# A nanobody against a PhnB-like protein

The nanobody covers a patch of a bacterial PhnB-like domain-containing protein where strands meet a short helical stretch and methionine-rich loops.

Target sequence: MQLVAYLLFDGNAEEAFDFYARCLGGKVTRLSRFGEAPPEMPMPPEMRDKVMHIRLEVGDAVLMASDAMSSMGPYEPIKSCSVAIQLDAPAEAERIFHALAEGGTVQMPIGETFWSARFGMLVDRYGVPWMVNCPPAQ

Starting nanobody: EVQLVESGGGLVQPGGSLTLSCAASGFTFSLSWMAWYRQAPGKKRELVAGVFLGGQTQYMDSVKGRFTISRDNAKNSVYLQMNSLRAEDTAVYYCAAIPLEDPKKLYWGQGTLVTVSS

Computed backbone of the complex, before any changes:
């Protein structure tokens, strides 16, 4: 059993996942577009190039997403949810935090806390909330 | 194996209501586009309603305001509530699925007959 976050984007899932692959050192391993779906599935012409399903792999970790279909209602931003990154190297935690934060909003600058060697919170340029945590050395 | 099993069809008078159900198995139901199609005799199969992730829905124009698609991910089921039925709604209704983890495949149920007649 694996627990995997599945995100909805407002038409920019491919751009976001390419960005995450660069920031996290991962790879997009699957990408299908709405235009590749069986012709029985109707969609507006502007959706044909948008992501029906995308998969990012970072080591053993996985993240998945779709673009929301504009014809099926308004897009709702991600709320009250964060993707947490946990790793053991403080320098890498700082690098990843600053990379993801580019073009976004820092909510809590990455730094030492009473319970963590490095912790930070941000919302990236695509509206995804992140937490980066490097727990204390043993 | 993917299986879609429709139920709830029958004979109904014009102006009446029916609820169709589709029980799904063999794929991750919560990560799928689910839909209802219909086919009247001598006609092409046509989309009636669809439901995507996050509760996004779509309807053909002739059923908007009369039909409501919904899904229950806990029961792996999709429903079509049909109100204000008309003779032109007479058709075999099919449940359909596109699992997002295999998005080039469209799966069909066997269909359930809805007859709207006086």
């Amino acid at each position: 059993m694996q627990l995997v976050a599945y995100l909805l984007f407002d038409g920019n899932a491919e751009e976001a996942f390419d960005f995450y692959a660069r920031c996290l050192g991962g790879k997009v391993t699957r990408l299908s577009r709405f235009g590749e779906a069986p012709p029985e599935m109707p969609m507006p012409p502007e959706m044909r190039d948008k992501v029906m399903h995308i998969r990012l792999e970072v080591g053993d970790a996985v993240l998945m997403a779709s673009d929301a279909m504009s014809s099926m209602g308004p897009y709702e931003p991600i709320k009250s949810c964060s993707v947490a990154i946990q790793l053991d190297a403080p320098a890498e935690a700082e690098r990843i935090f600053h990379a993801l934060a580019e073009g976004g909003t820092v909510q809590m600058p990455i730094g030492e806390t009473f319970w963590s060697a490095r912790f930070g919170m941000l919302v990236d340029r695509y509206g995804v909330p992140w937490m980066v945590n490097c727990p204390p050395a043993q | 194996e993917v299986q879609l099993v429709e139920s709830g069809g029958g004979l109904v008078q014009p102006g009446g209501s029916l609820t169709l159900s589709c029980a799904a198995s063999g794929f991750t139901f919560s990560l799928s586009w689910m839909a209802w199609y219909r086919q009247a005799p001598g006609k092409k199969r046509e989309l009636v309603a669809g439901v995507f992730l996050g509760g996004q829905t779509q309807y053909m124009d002739s059923v908007k305001g009369r039909f409501t698609i919904s899904r229950d991910n806990a029961k792996n089921s999709v429903y079509l509530q049909m109100n204000s039925l008309r003779a032109e709604d007479t058709a075999v209704y099919y449940c359909a699925a596109i699992p997002l983890e295999d998005p080039k495949k469209l799966y069909w149920g066997q269909g359930t007959l809805v007859t709207v007649s006086s």

All structures and binding outcomes here come from computation, not experiment. Numbering is sequential along each chain, rather than by an antibody scheme. Each mutant changes the nanobody and is compared with the working design, the best so far.

## CDR3 and the target's helical edge

Problem: Nanobody Pro103 rests on target Met52. What does P103V do?

Solution: It is predicted to strengthen binding greatly and joins the working design. Val103 keeps the Met52 contact and adds target Ser32 and Glu36. Its compact branch probably fills this space better than proline's ring.

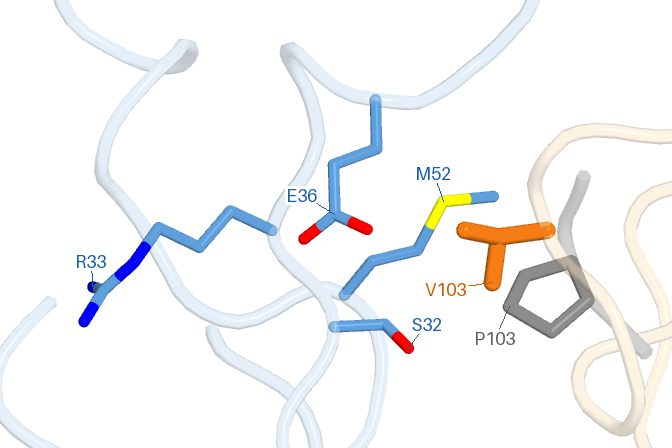
P103V near target Ser32, Glu36 and Met52, with the old side chain gray, the new one orange and target residues blue. Throughout, dashed lines are the polar contacts of just the one model drawn; the text follows the consensus of the predictions, so the two can differ.

## The CDRs across the target's strands and loops

Problem: Leu53 in CDR2 lies against target Tyr6. How does L53F fare?

Solution: The predicted loss is large, so leucine stays. Phe53 still meets Tyr6, but nanobody Phe52 trades target Met52 and Ser66 for Met41, and nanobody Gln56 loses target Ala68. The bigger ring may crowd the loop.

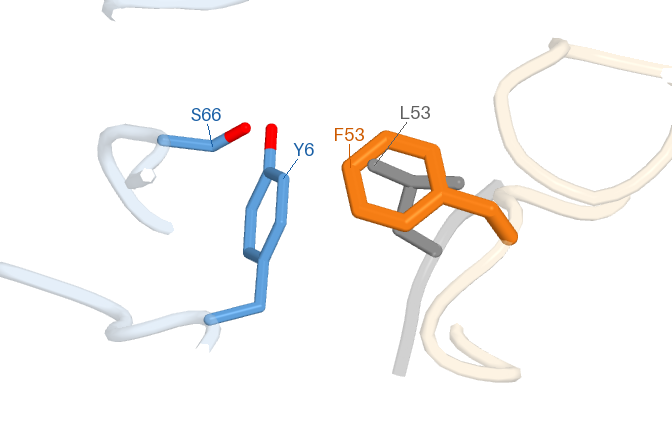
L53F beside target Tyr6 and Ser66, with the old binder laid onto the new pose.

Problem: Gln56 in CDR2 touches target Ala68 and Met72 and hydrogen-bonds to the Met69 backbone. What follows from Q56I?

Solution: This mutant is less likely to bind, by the model, and is dropped. Ile56 retains only Met72, which nanobody Gln58 no longer touches. Isoleucine may lack the reach and polar tip that suit this target loop.

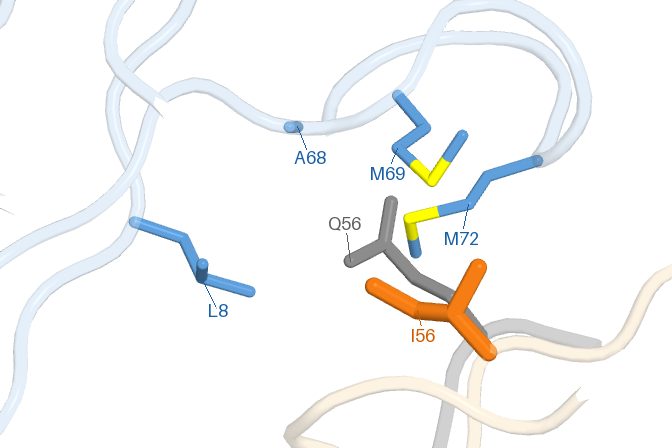
Q56I with target Leu8, Ala68, Met69 and Met72.

Problem: Leu31 in CDR1 contacts target Tyr6 and Met64, nanobody Gln56 holds that same loop, and Leu100 in CDR3 meets target Met52 and His53. What about L31D/Q56Y/L100M?

Solution: The combination is predicted to destabilize the complex greatly and is set aside. Asp31 only grazes Met64, Tyr56 touches target Leu8 and Met72 without the hydrogen bond, and Met100 keeps leucine's partners. A charge against nonpolar surface could be costly, though no change is isolated.

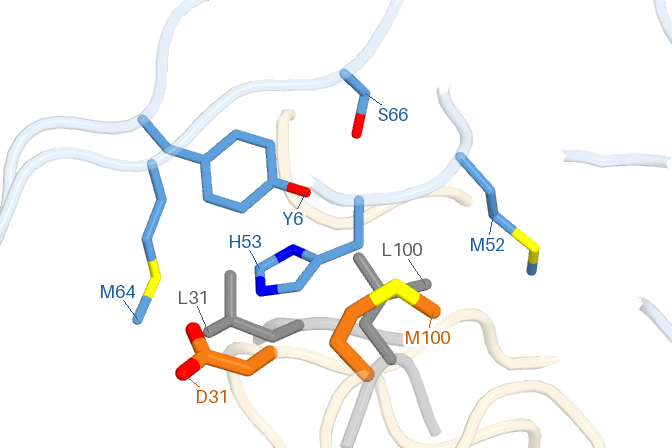
L100M and L31D among target Tyr6, Met52, His53 and Met64.

Problem: Nanobody Leu53 still sits against target Tyr6. What does L53N do?

Solution: It brings a predicted gain and is carried forward. Asn53 keeps the Tyr6 contact. Nanobody Phe52 swaps partners just as it did with L53F, so that swap cannot explain the opposite outcomes. A smaller, polar side chain may simply fit more easily.

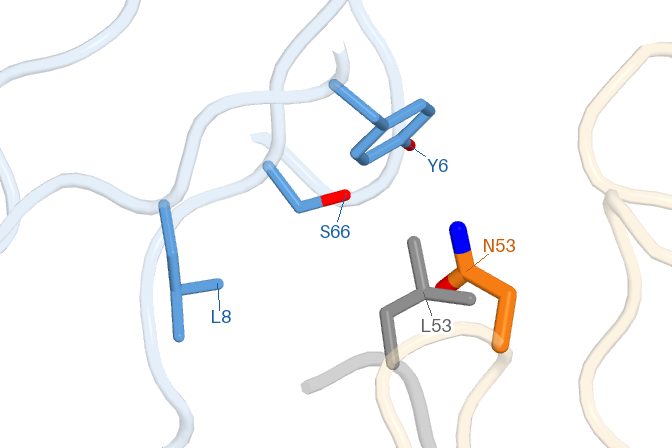
L53N beside target Tyr6, Leu8 and Ser66.

Problem: Trp33 in CDR1 touches target Met41, Gln56 in CDR2 now touches only target Met72, and Lys104 in CDR3 meets target Glu36. How does W33E/Q56D/K104M fare?

Solution: The model rates it far less likely to bind, and it is discarded. No reliable pose emerges, so there are no contacts to interpret. Losing a large aromatic and adding negative charge near an acidic target edge are both plausible causes.

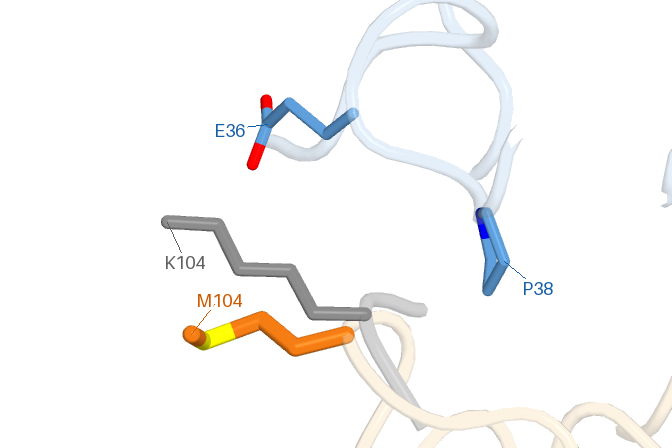
K104M near target Glu36 and Pro38, with the mutant laid onto the earlier design's pose.

Problem: Nanobody Leu31 contacts target Tyr6 and Met64, nanobody Asn53 shares Tyr6, and nanobody Leu100 meets target Met52 and His53. What follows from L31P/N53L/L100A?

Solution: A large predicted loss leaves the working design unchanged. Pro31 makes no stable contact, Leu53 keeps Tyr6, and Ala100 reaches only His53. Nanobody framework residue Tyr37 also stops resting against target Glu40. Reduced coverage of the strands may add to the cost of undoing L53N.

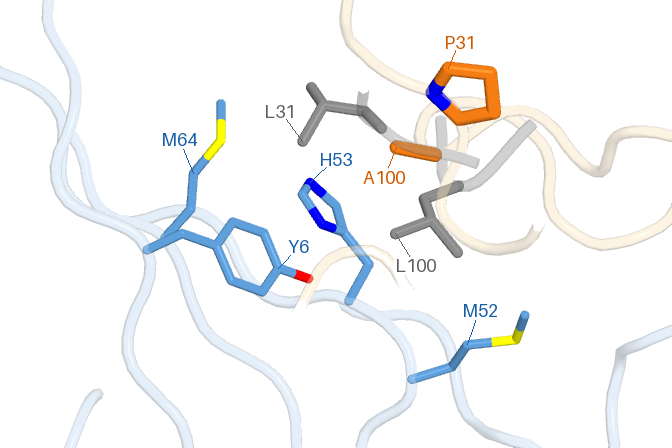
L100A and L31P with target Tyr6, Met52, His53 and Met64.

Problem: Nanobody Gln56 leans on target Met72. What does Q56F do?

Solution: It is predicted to weaken binding, so glutamine stays. Phe56 keeps Met72, but nanobody Gln58 loses it, as with Q56I. A flexible, polar side chain seems to suit this site, even though Gln56 makes no hydrogen bond to the target in this working design.

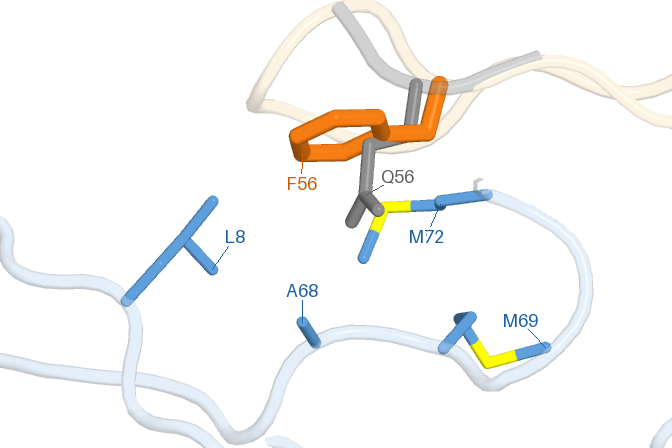
Q56F near target Leu8, Ala68, Met69 and Met72.

Problem: Nanobody Asn53, Gln56 and Leu100 touch target Tyr6, Met72 and the Met52–His53 pair, respectively. What about N53L/Q56M/L100M?

Solution: The trio is predicted to be harmful and is not kept. Leu53 and Met100 hold the same partners, while Met56 adds target Leu8 and Ala68. Those extra contacts do not explain the loss, which could reflect the removal of two polar amides from CDR2.

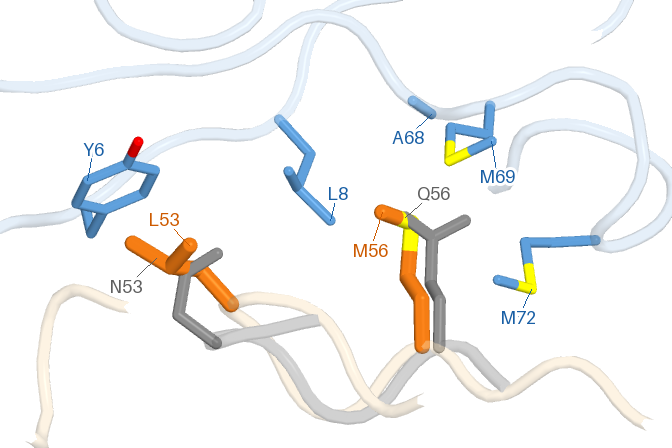
Q56M and N53L among target Tyr6, Leu8, Ala68 and Met72.

## CDR3 and its neighbors around the target's charged rim

Problem: Nanobody Leu31 touches target Tyr6 and Met64. In CDR3, Glu101 forms a salt bridge with target Arg30, and Val103 nestles among target Ser32, Glu36 and Met52. How does L31Q/E101Q/V103M fare?

Solution: Binding is predicted to weaken sharply, and the mutant is dropped. The model cannot place it with confidence. Glutamine at 101 cannot form the salt bridge, but a polar residue at 31 or a longer one at 103 could matter as much.

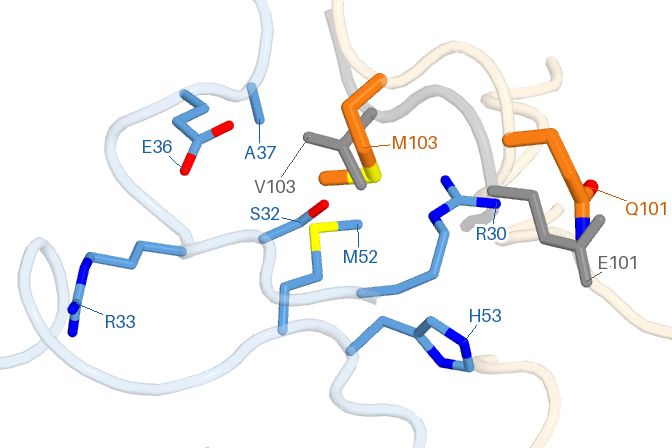
V103M and E101Q with target Arg30, Ser32, Glu36 and Met52.

Problem: Gly54 in CDR2 has no consistent target partner. In CDR3, Leu100 meets target Met52 and His53, and Lys104 meets target Glu36. What follows from G54S/L100Y/K104R?

Solution: The set is predicted to stabilize the complex, and all three changes enter the working design. Ser54 reaches target Leu8, while Tyr100 and Arg104 keep their predecessors' partners. Nanobody Leu31 and Gln56 gain target His53 and Met69, respectively. Broader coverage with the positive charge preserved may explain the gain, but no single change can be credited.

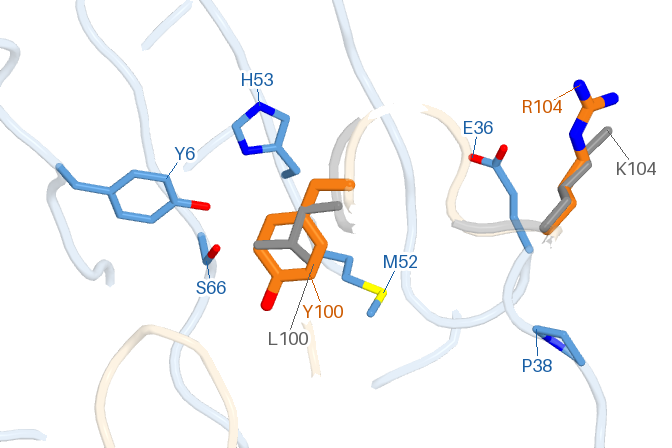
L100Y and K104R near target Glu36, Pro38, Met52 and His53.

Problem: Leu106 in CDR3 lies on target Pro38 and Glu40. What does L106Y do?

Solution: It is predicted to be very harmful, so leucine remains. Tyr106 adds target Met41, but the pose shifts: nanobody Trp33 leaves Met41 for target Phe34, Met43 and Met52, and nanobody Leu31 loses target His53 and Met64. The ring probably competes with Trp33 for room.

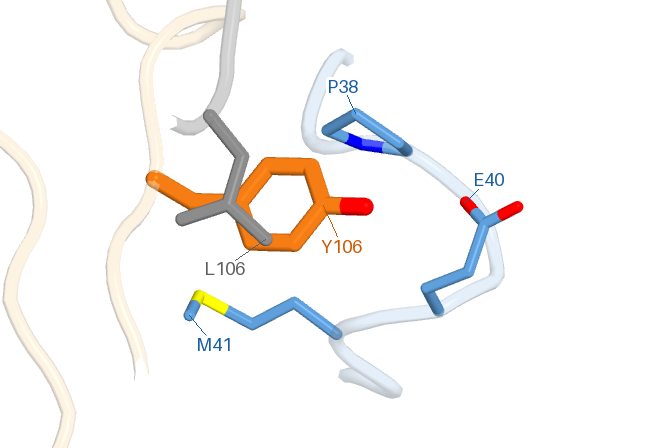
L106Y beside target Pro38, Glu40 and Met41.

Problem: Nanobody Val103 contacts target Ser32, Glu36 and Met52. How does V103M fare alone?

Solution: By the model, it is far less likely to bind, and valine stays. Met103 abandons all three partners for target His53. Elsewhere, nanobody Leu31 loses target Tyr6 and His53, and nanobody Ser54 loses target Leu8. Methionine appears too long for valine's niche.

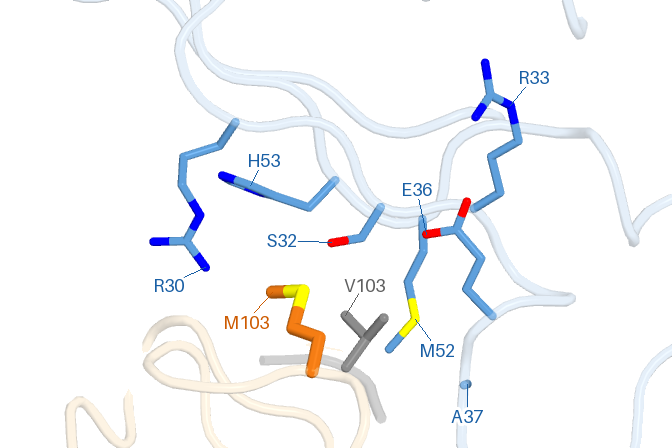
V103M among target Ser32, Glu36, Met52 and His53.

Problem: With nanobody Val103 touching those same three residues, what does V103P do?

Solution: The reversal gives a large predicted loss and is rejected. Pro103 merely brushes the rim, and nanobody Tyr100 leaves target Met52 for Arg30. As the first mutant suggested, valine's shape seems to matter, though proline's backbone restraint could also contribute.

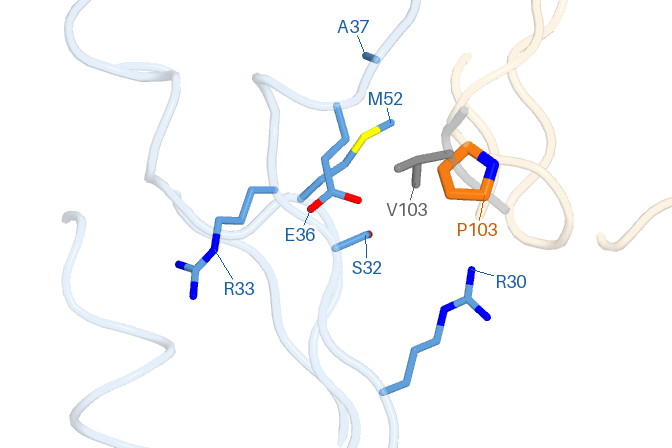
V103P with target Arg30, Ser32, Glu36 and Met52.

Problem: The nanobody's own Ser32, in CDR1, makes no lasting target contact. Its Gln56 touches target Ala68, Met69 and Met72, again hydrogen-bonding to the Met69 backbone, and its Tyr100 covers target Met52 and His53. What about S32A/Q56D/Y100M?

Solution: These changes are predicted to destabilize the complex severely and are not kept. Ala32 also lacks a stable partner, Asp56 retains only Met72, and Met100 loses Met52 while its backbone hydrogen-bonds to target Arg30. Aspartate is shorter than glutamine and lacks its hydrogen-bond donor, a plausible but unisolated cause.

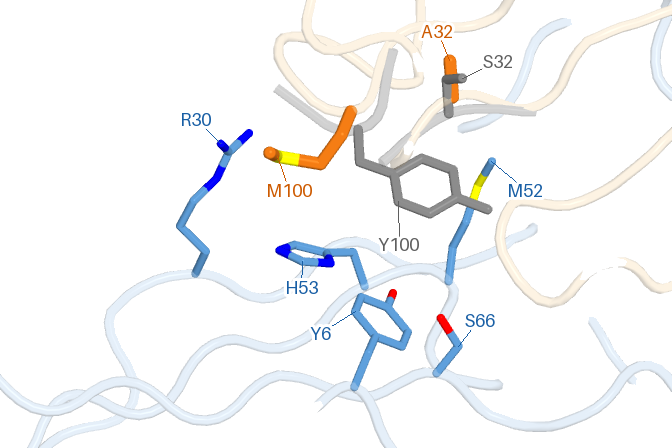
Y100M and S32A near target Tyr6, Arg30, Met52 and His53.

## The whole interface

The best design carries L53N/G54S/L100Y/P103V/K104R and is far more likely to bind than the start, by the model.

Final nanobody: EVQLVESGGGLVQPGGSLTLSCAASGFTFSLSWMAWYRQAPGKKRELVAGVFNSGQTQYMDSVKGRFTISRDNAKNSVYLQMNSLRAEDTAVYYCAAIPYEDVRKLYWGQGTLVTVSS

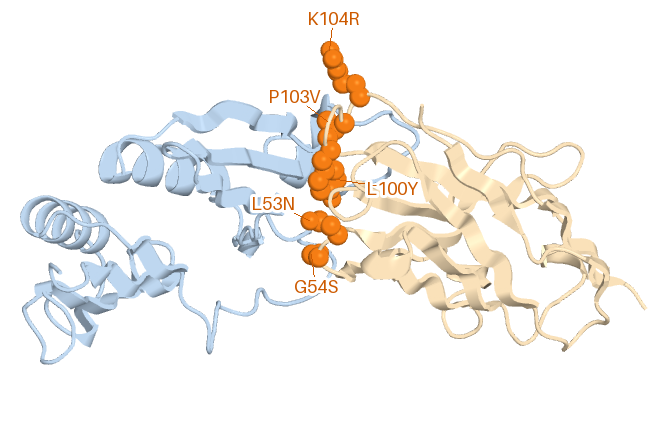
The final complex, with the target pale blue, the nanobody pale orange and side chains that differ from the start as orange spheres.

The predictions favor nonpolar coverage of the target's methionines and aromatics: nanobody Leu31 on target Tyr6 and Met64, nanobody Trp33 and Phe52 around target Met41, and nanobody Tyr100 over target Met52 and His53. At the rim, they favor keeping nanobody Glu101 near target Arg30 and a positive side chain at 104 near target Glu36. These preferences rest on modelled contacts and combined changes.

Single changes give clearer guidance. In the nanobody, the predictions favor compact, branched valine at 103, small polar asparagine at 53, flexible glutamine at 56 and leucine at 106. They disfavor proline or methionine at 103, hydrophobic replacements at 56, and the aromatic rings tried at 53 and 106, where extra bulk seems to disturb neighboring contacts.